# A minibinder against a Prasinovirus CRAL-TRIO domain

The surface this binder covers is a stretch of β-strands and a neighboring helix on a CRAL-TRIO domain-containing protein from an unclassified Prasinovirus. Every structure here is modelled, so read each effect on binding as a prediction rather than a measurement.

Target: MAELLRFYPQGKYLYIEFMGDKYIAIQPQTKVESEELLNKIKPIVAQLDAFVESRNLKEIIEVNLKGVPISKLNSKMACEMLDLCMNIRPEKNLLEKIVITNANPIFNMIYKSVQTCVDPKIRKLLSIESNSKFE

Starting binder: MSPEKQRQLDRLFAKMKRERPRPPGSPNEAKFAALELFEKNRDEIPKGVSPAEIRRRFRRYAAEYAEEREAQ

Computed backbone of the complex, before any changes:
Amino acid sequence: MAELLRFYPQGKYLYIEFMGDKYIAIQPQTKVESEELLNKIKPIVAQLDAFVESRNLKEIIEVNLKGVPISKLNSKMACEMLDLCMNIRPEKNLLEKIVITNANPIFNMIYKSVQTCVDPKIRKLLSIESNSKFE
Amino acid sequence: MSPEKQRQLDRLFAKMKRERPRPPGSPNEAKFAALELFEKNRDEIPKGVSPAEIRRRFRRYAAEYAEEREAQ
């Protein structure tokens, strides 16, 4: 739970890293479990939002897919993760962009399906980085 | 990175260690205190150090501070 979100300041941005492998490990299966996860995350995000607002910064969300196996990553799962990122963020125009990092090369096929399930405003902010990793 | 940049970065995080609340609150409170201290001292961030190195040092600092509570 505590490792689901990491954050660090850099320049004019606060980077909020959403850990895909930790989400998969705790993936909620019921509405009650989903609400419990949201209730644990919301206070953290509220503090992050207050921090950036008071300093006239913007937020960048990094959805980190390192360690998420291809067999676990499908469009439904990706949409659930993005919905979680959006449901914990109040509409305050603090978000600069959402970047999917360490994506598997096959993720581009899933990405097109994911774009049909996300809000158009979020779709504009969403991008994928090259995911070549060196040891 | 040059030895001078390493020393500058070490001094920054040493200053943050001196200024941080003792003992830390909850792990989450410690992480936020680290964030506040880092931004308070932003003018002391050495130029020419890679963003990745700064991220790694900050993450290490915040994790170590959050874990000090468990030593109690």

The 72-residue binder meets the target with its second and third helices. Each mutant carries swaps in the template, the best design so far, and is compared with it.

## F32M and E36I

In helix 2, binder Phe32 lies against target Phe7, Ile44, Gln47 and Leu48, while Glu36 touches target Phe51 and pairs with target Arg55. What do methionine and isoleucine do here?

The mutant ranks worse, with no reliable placement on the target. Losing the ring, the salt bridge or both could be responsible.

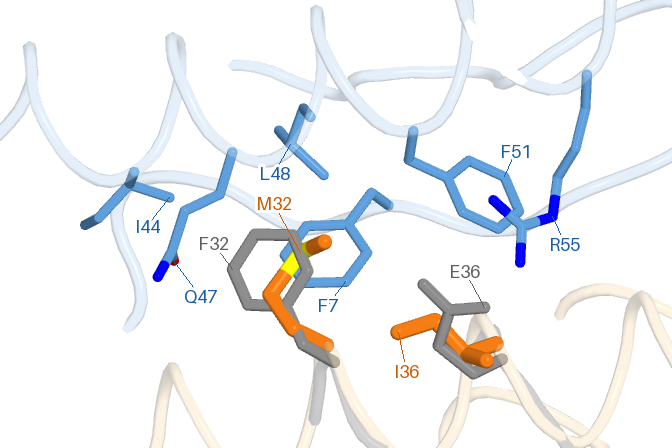
F32M and E36I near target Phe7, Phe51 and Arg55, with old side chains gray, new ones orange and target residues blue. Only one of the repeated predictions is pictured each time, with dashes for its possible hydrogen bonds; some don't hold up in repeat predictions, and the text doesn't count them.

## N28F, E36W, F38W and R42Q

Binder Asn28 grazes target Ile44 and Gln47, Glu36 pairs with target Arg55, Phe38 rests on target Pro9, and Arg42 brushes target Gly11. How do three large rings and a glutamine fare?

This is a poorer predicted binder, and its position is uncertain. Crowding is plausible, but no single swap can be blamed.

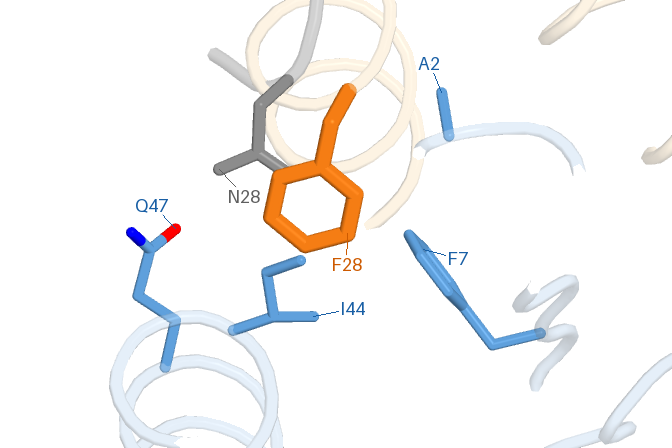
N28F beside target Phe7, Ile44 and Gln47.

## K31F and F58M

Binder Lys31 leans on target Phe7, and Phe58, in helix 3, covers target Tyr8 and Pro9. What if one position gains a ring and the other loses one?

The mutant ranks worse. Without a dependable model of the complex, contacts cannot say why.

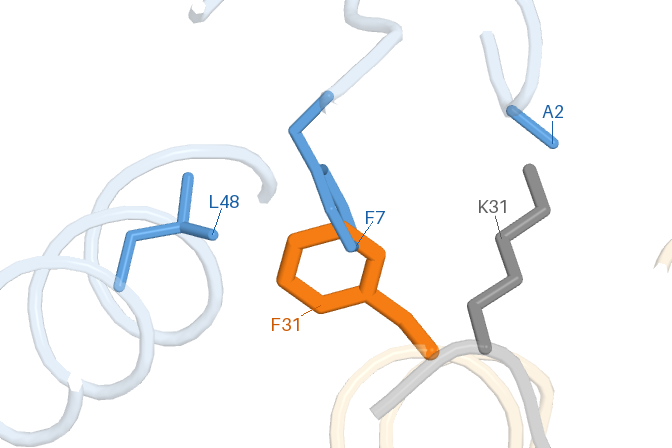
K31F, overlaid on the template's pose, near target Phe7 and Leu48.

## F32W and F58Y

Binder Phe32 sits among target Phe7, Ile44 and Leu48, and Phe58 against target Tyr8 and Pro9. What follows from enlarging both rings?

The pair is predicted to weaken binding, and the docking is uncertain. One site or both may resist added bulk or polarity.

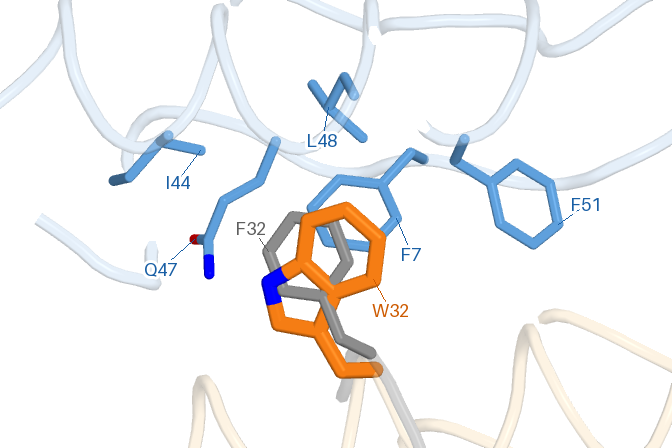
F32W among target Phe7, Ile44 and Leu48.

## K31Q

Binder Lys31 touches only target Phe7. Does a neutral amide change anything?

The modelled interface improves greatly, and this mutant becomes the template. Gln31 keeps the packing and hydrogen-bonds to the backbone of target Leu5 and Phe7. An amide can both donate and accept hydrogen bonds, which probably suits this exposed strand edge.

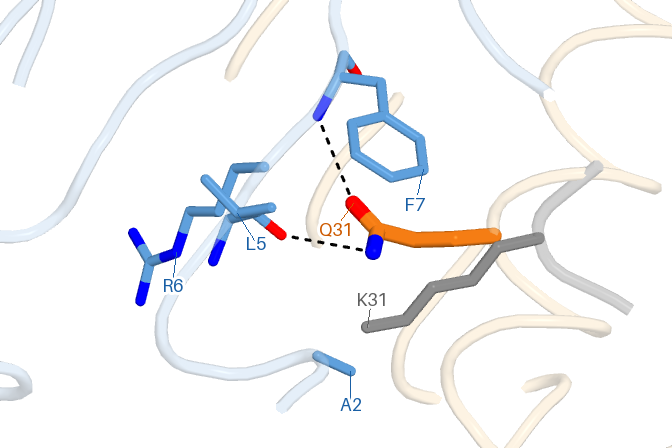
K31Q beside target Leu5 and Phe7.

## F38Y

Binder Phe38 rests on target Pro9. How much does one hydroxyl matter?

The mutant ranks far worse. Tyr38 still meets Pro9, and binder Arg59 gains packing on target Tyr8, so the contacts leave the drop unexplained.

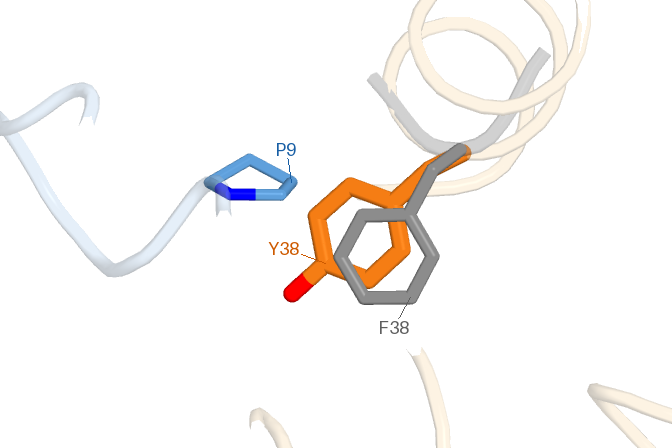
F38Y against target Pro9.

## N28L and P51R

Binder Asn28 skims target Ala2 and Ile44, while Pro51, in helix 3, touches target Gln10. What do leucine and arginine bring?

They give a better predicted binder, and both are kept. Leu28 packs against target Phe7 and Ile44. Arg51 reaches target Tyr8, Gln10 and Tyr15 and takes over from binder Arg55 in pairing with target Glu62. Either the hydrophobic cover or the longer reach could account for the gain.

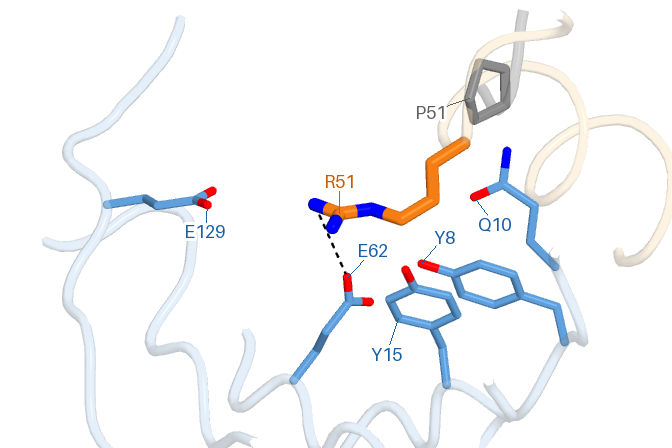
P51R near target Tyr8, Gln10, Tyr15 and Glu62.

## R42I and R55L

Binder Arg42 now hydrogen-bonds to the backbone of target Gly11, and binder Arg55 lies on target Tyr8 and pairs with target Glu135. What happens when both turn hydrophobic?

The mutant ranks much worse and finds no convincing position. Neither new side chain can make those polar interactions, a likely cost.

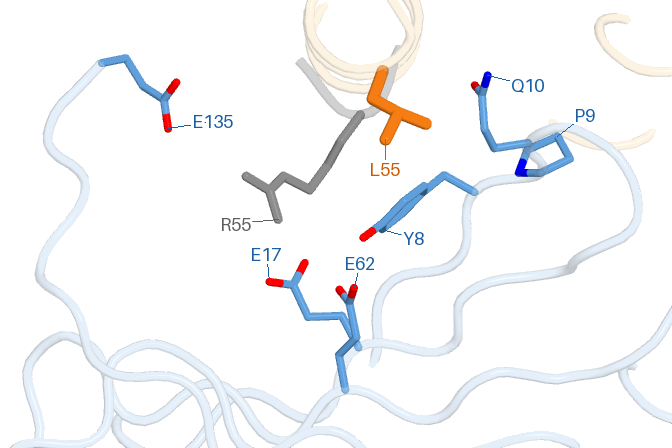
R55L near target Tyr8, Glu62 and Glu135.

## F32Q and F38M

Binder Phe32 covers the patch around target Ile44 and Leu48, and Phe38 covers target Pro9. How do flexible chains compare with these rings?

The modelled interface deteriorates sharply. Met38 still touches Pro9. Gln32 keeps target Phe7 and hydrogen-bonds to target Gln47, but leaves Ile44 and Leu48, suggesting that one polar bond cannot repay the lost packing.

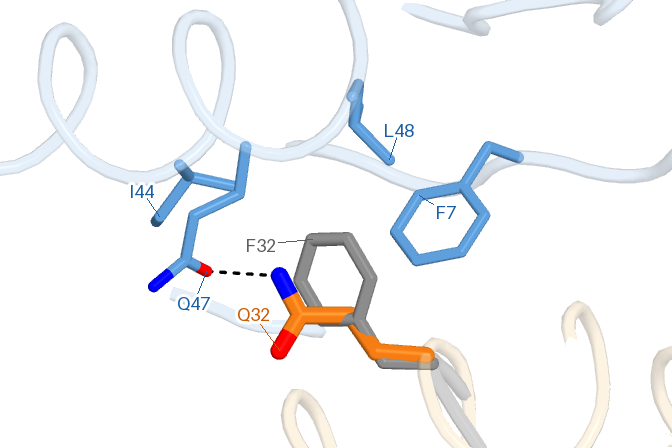
F32Q among target Phe7, Ile44, Gln47 and Leu48.

## F38Y and E39D

Binder Phe38 meets target Pro9, and Glu39 meets target Phe51. What does tyrosine do alongside a shorter acid?

The mutant ranks better and becomes the template. Tyr38 stays on Pro9, while Asp39 keeps Phe51 and adds a salt bridge to target Arg55. Binder Gln31 also gains backbone hydrogen bonds. Since F38Y alone fared badly, the bridge is a tempting explanation, but the template has changed since then and E39D is untested alone.

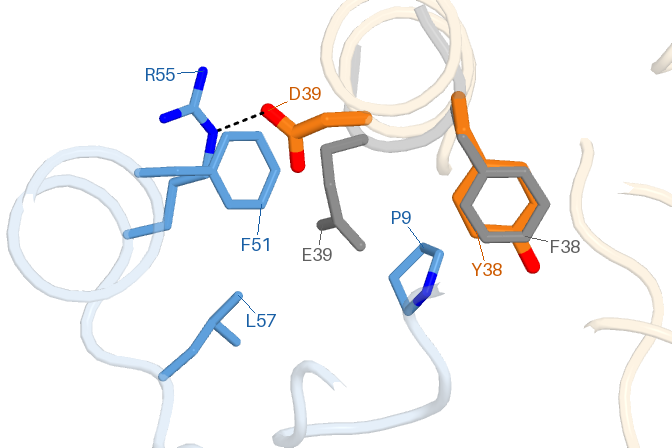
F38Y and E39D near target Pro9, Phe51 and Arg55.

## P27L and R55W

Binder Pro27 grazes target Ala2, and binder Arg55 packs against target Tyr8 and Phe134. What comes of leucine and tryptophan?

They are predicted to weaken binding greatly. Leu27 settles on Ala2, and Trp55 on target Arg6 and Tyr8. However, binder Gln31 loses its hydrogen bond to target Phe7, and Arg51 its polar links to target Tyr8 and Glu129. The new packing seems to displace more useful interactions.

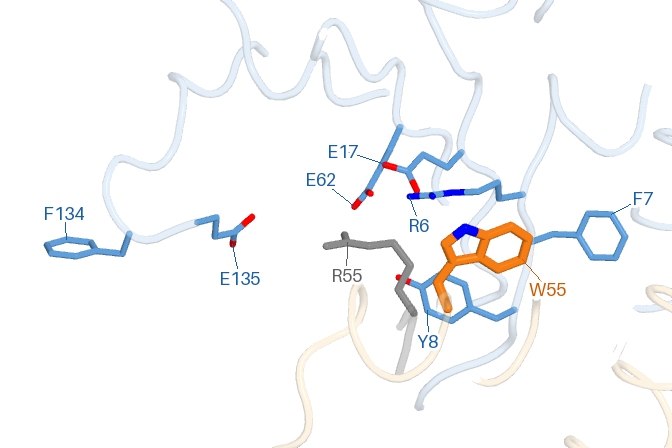
R55W near target Arg6, Tyr8 and Phe134.

## I54M, R59N, A62V and E70A

In helix 3, binder Ile54 brushes target Tyr8, Pro9 and Gln10. Arg59 pairs with target Glu17 but sits near the like-charged target Arg6. Ala62 and Glu70 make no lasting contact. Where do these four swaps lead?

The modelled interface improves, and all four carry forward. Met54 packs against Gln10, Asn59 only skims the target, and Val62 and Ala70 stay clear. Binder Phe58 regains contact with target Phe7. Relief of repulsion may help, though binder Arg55 now approaches Arg6 instead, so the cause remains open.

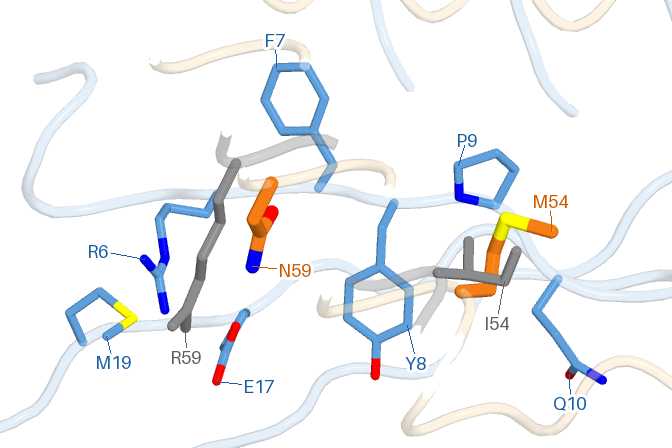
I54M and R59N near target Arg6, Gln10 and Glu17.

## P27V, Q31Y, F32V and Y38R

Binder Pro27 skims target Ala2, Gln31 bonds to the target's strand backbone, Phe32 covers target Ile44 and Leu48, and Tyr38 rests on target Pro9. How does this reworking of helix 2 rank?

Far worse, with no trustworthy docking. Losing the amide and shrinking the ring at 32 are plausible causes, though neither is isolated.

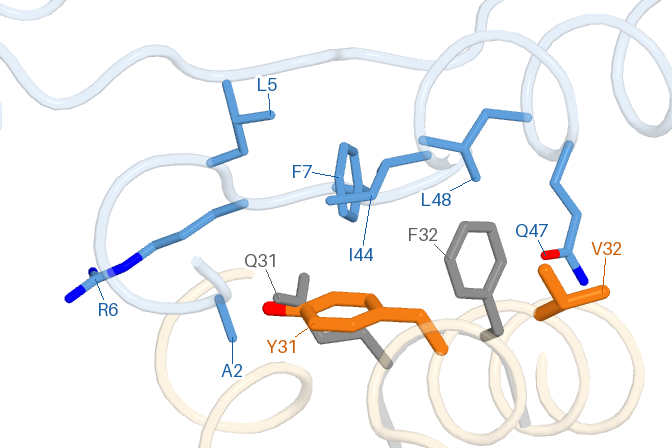
Q31Y and F32V near target Leu5, Phe7, Ile44 and Leu48.

## E36M and R55L

Binder Glu36 pairs with target Arg55, while the binder's own Arg55 lies on target Tyr8, near target Arg6, and pairs with target Glu17. What if both charges go?

The result is a much poorer predicted binder whose placement is unresolved. Giving up two salt bridges probably outweighs any repulsion removed.

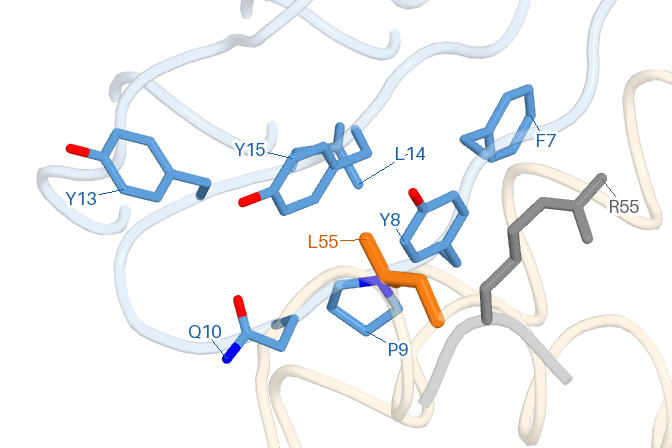
R55L, overlaid on the template's pose, near target Tyr8, Pro9 and Gln10.

## Q31N, L35I, Y38F and S50W

Binder Gln31 bonds to target Leu5 and Phe7, and Leu35 touches target Phe7, Pro9, Leu14 and Phe51. Tyr38 meets target Pro9, and Ser50, in a loop, grazes target Gln10. What do three conservative swaps and a tryptophan add up to?

The mutant ranks about the same, so the template stays. Asn31 keeps the bond to Phe7, Ile35 retains only Phe7 and Phe51, Phe38 stays on Pro9, and Trp50 merely brushes the target. New links from binder Asn59 to target Arg6 and Glu17 may offset the losses.

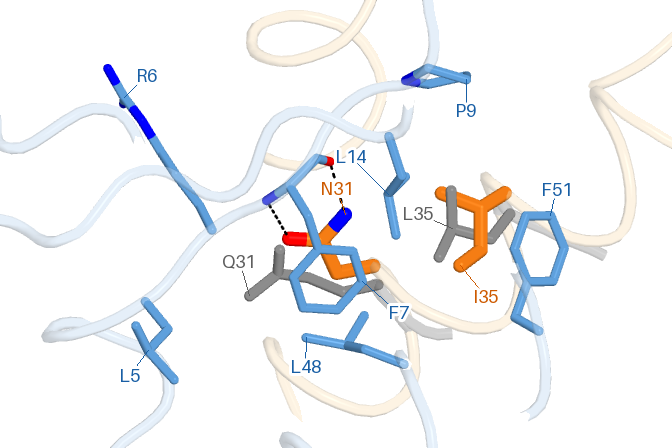
Q31N and L35I near target Leu5, Phe7, Pro9 and Phe51.

## F32L and D39L

Binder Phe32 contacts target Phe7, Ile44, Gln47 and Leu48, and Asp39 touches target Phe51 and pairs with target Arg55. How does leucine serve at both?

The modelled interface deteriorates markedly. Leu32 reaches only Phe51, Leu39 touches target Arg55 without a salt bridge, and binder Leu35 slips off Phe7. Lost packing and lost charge pairing may both contribute.

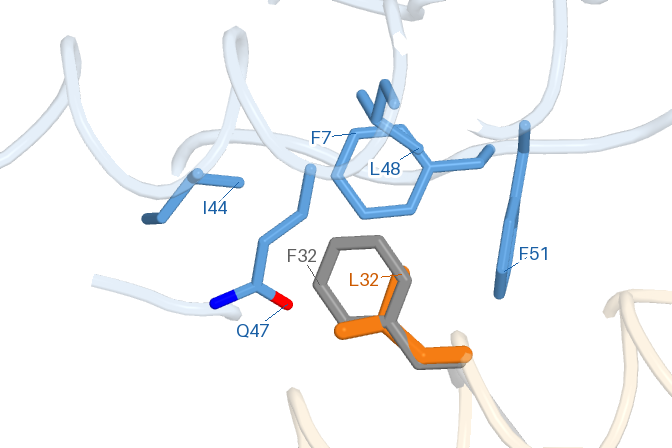
F32L among target Phe7, Ile44, Leu48 and Phe51.

## What this target wants

The best design carries N28L, K31Q, F38Y, E39D, P51R, I54M, R59N, A62V and E70A. It ranks far better than the start, with a confidently modelled interface.

Final binder: MSPEKQRQLDRLFAKMKRERPRPPGSPLEAQFAALELYDKNRDEIPKGVSRAEMRRRFNRYVAEYAEERAAQ

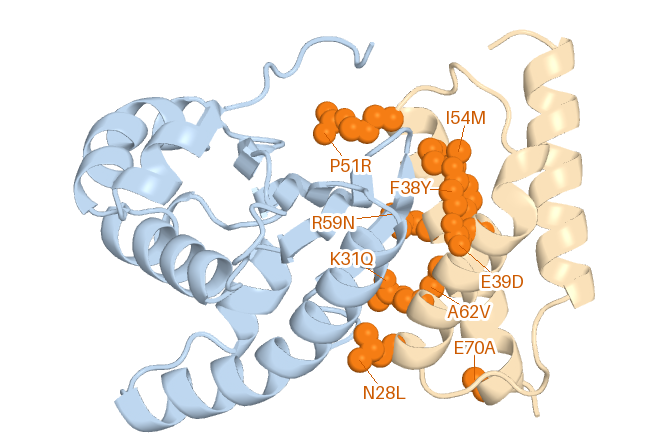
The final complex, with the target pale blue, the binder pale orange and side chains changed from the start as orange spheres.

The predictions favor a hydrophobic center of binder Leu28, Phe32, Leu35 and Phe58 around target Phe7, extending to target Pro9, Ile44, Leu48 and Phe51. The clearest single gain is glutamine at binder position 31, whose amide bonds to the target's strand backbone. Binder position 38 offers a ring to target Pro9, with the value of a hydroxyl apparently depending on context.

At the rim, they favor acids at binder positions 36 and 39 facing target Arg55, and arginines at 51 and 55 that lie on target Tyr8 and reach the target's glutamates. They argue against replacing binder Phe32, putting a ring at 31, or making binder positions 36, 39 or 55 hydrophobic, although each of those swaps was tried only in combination with others.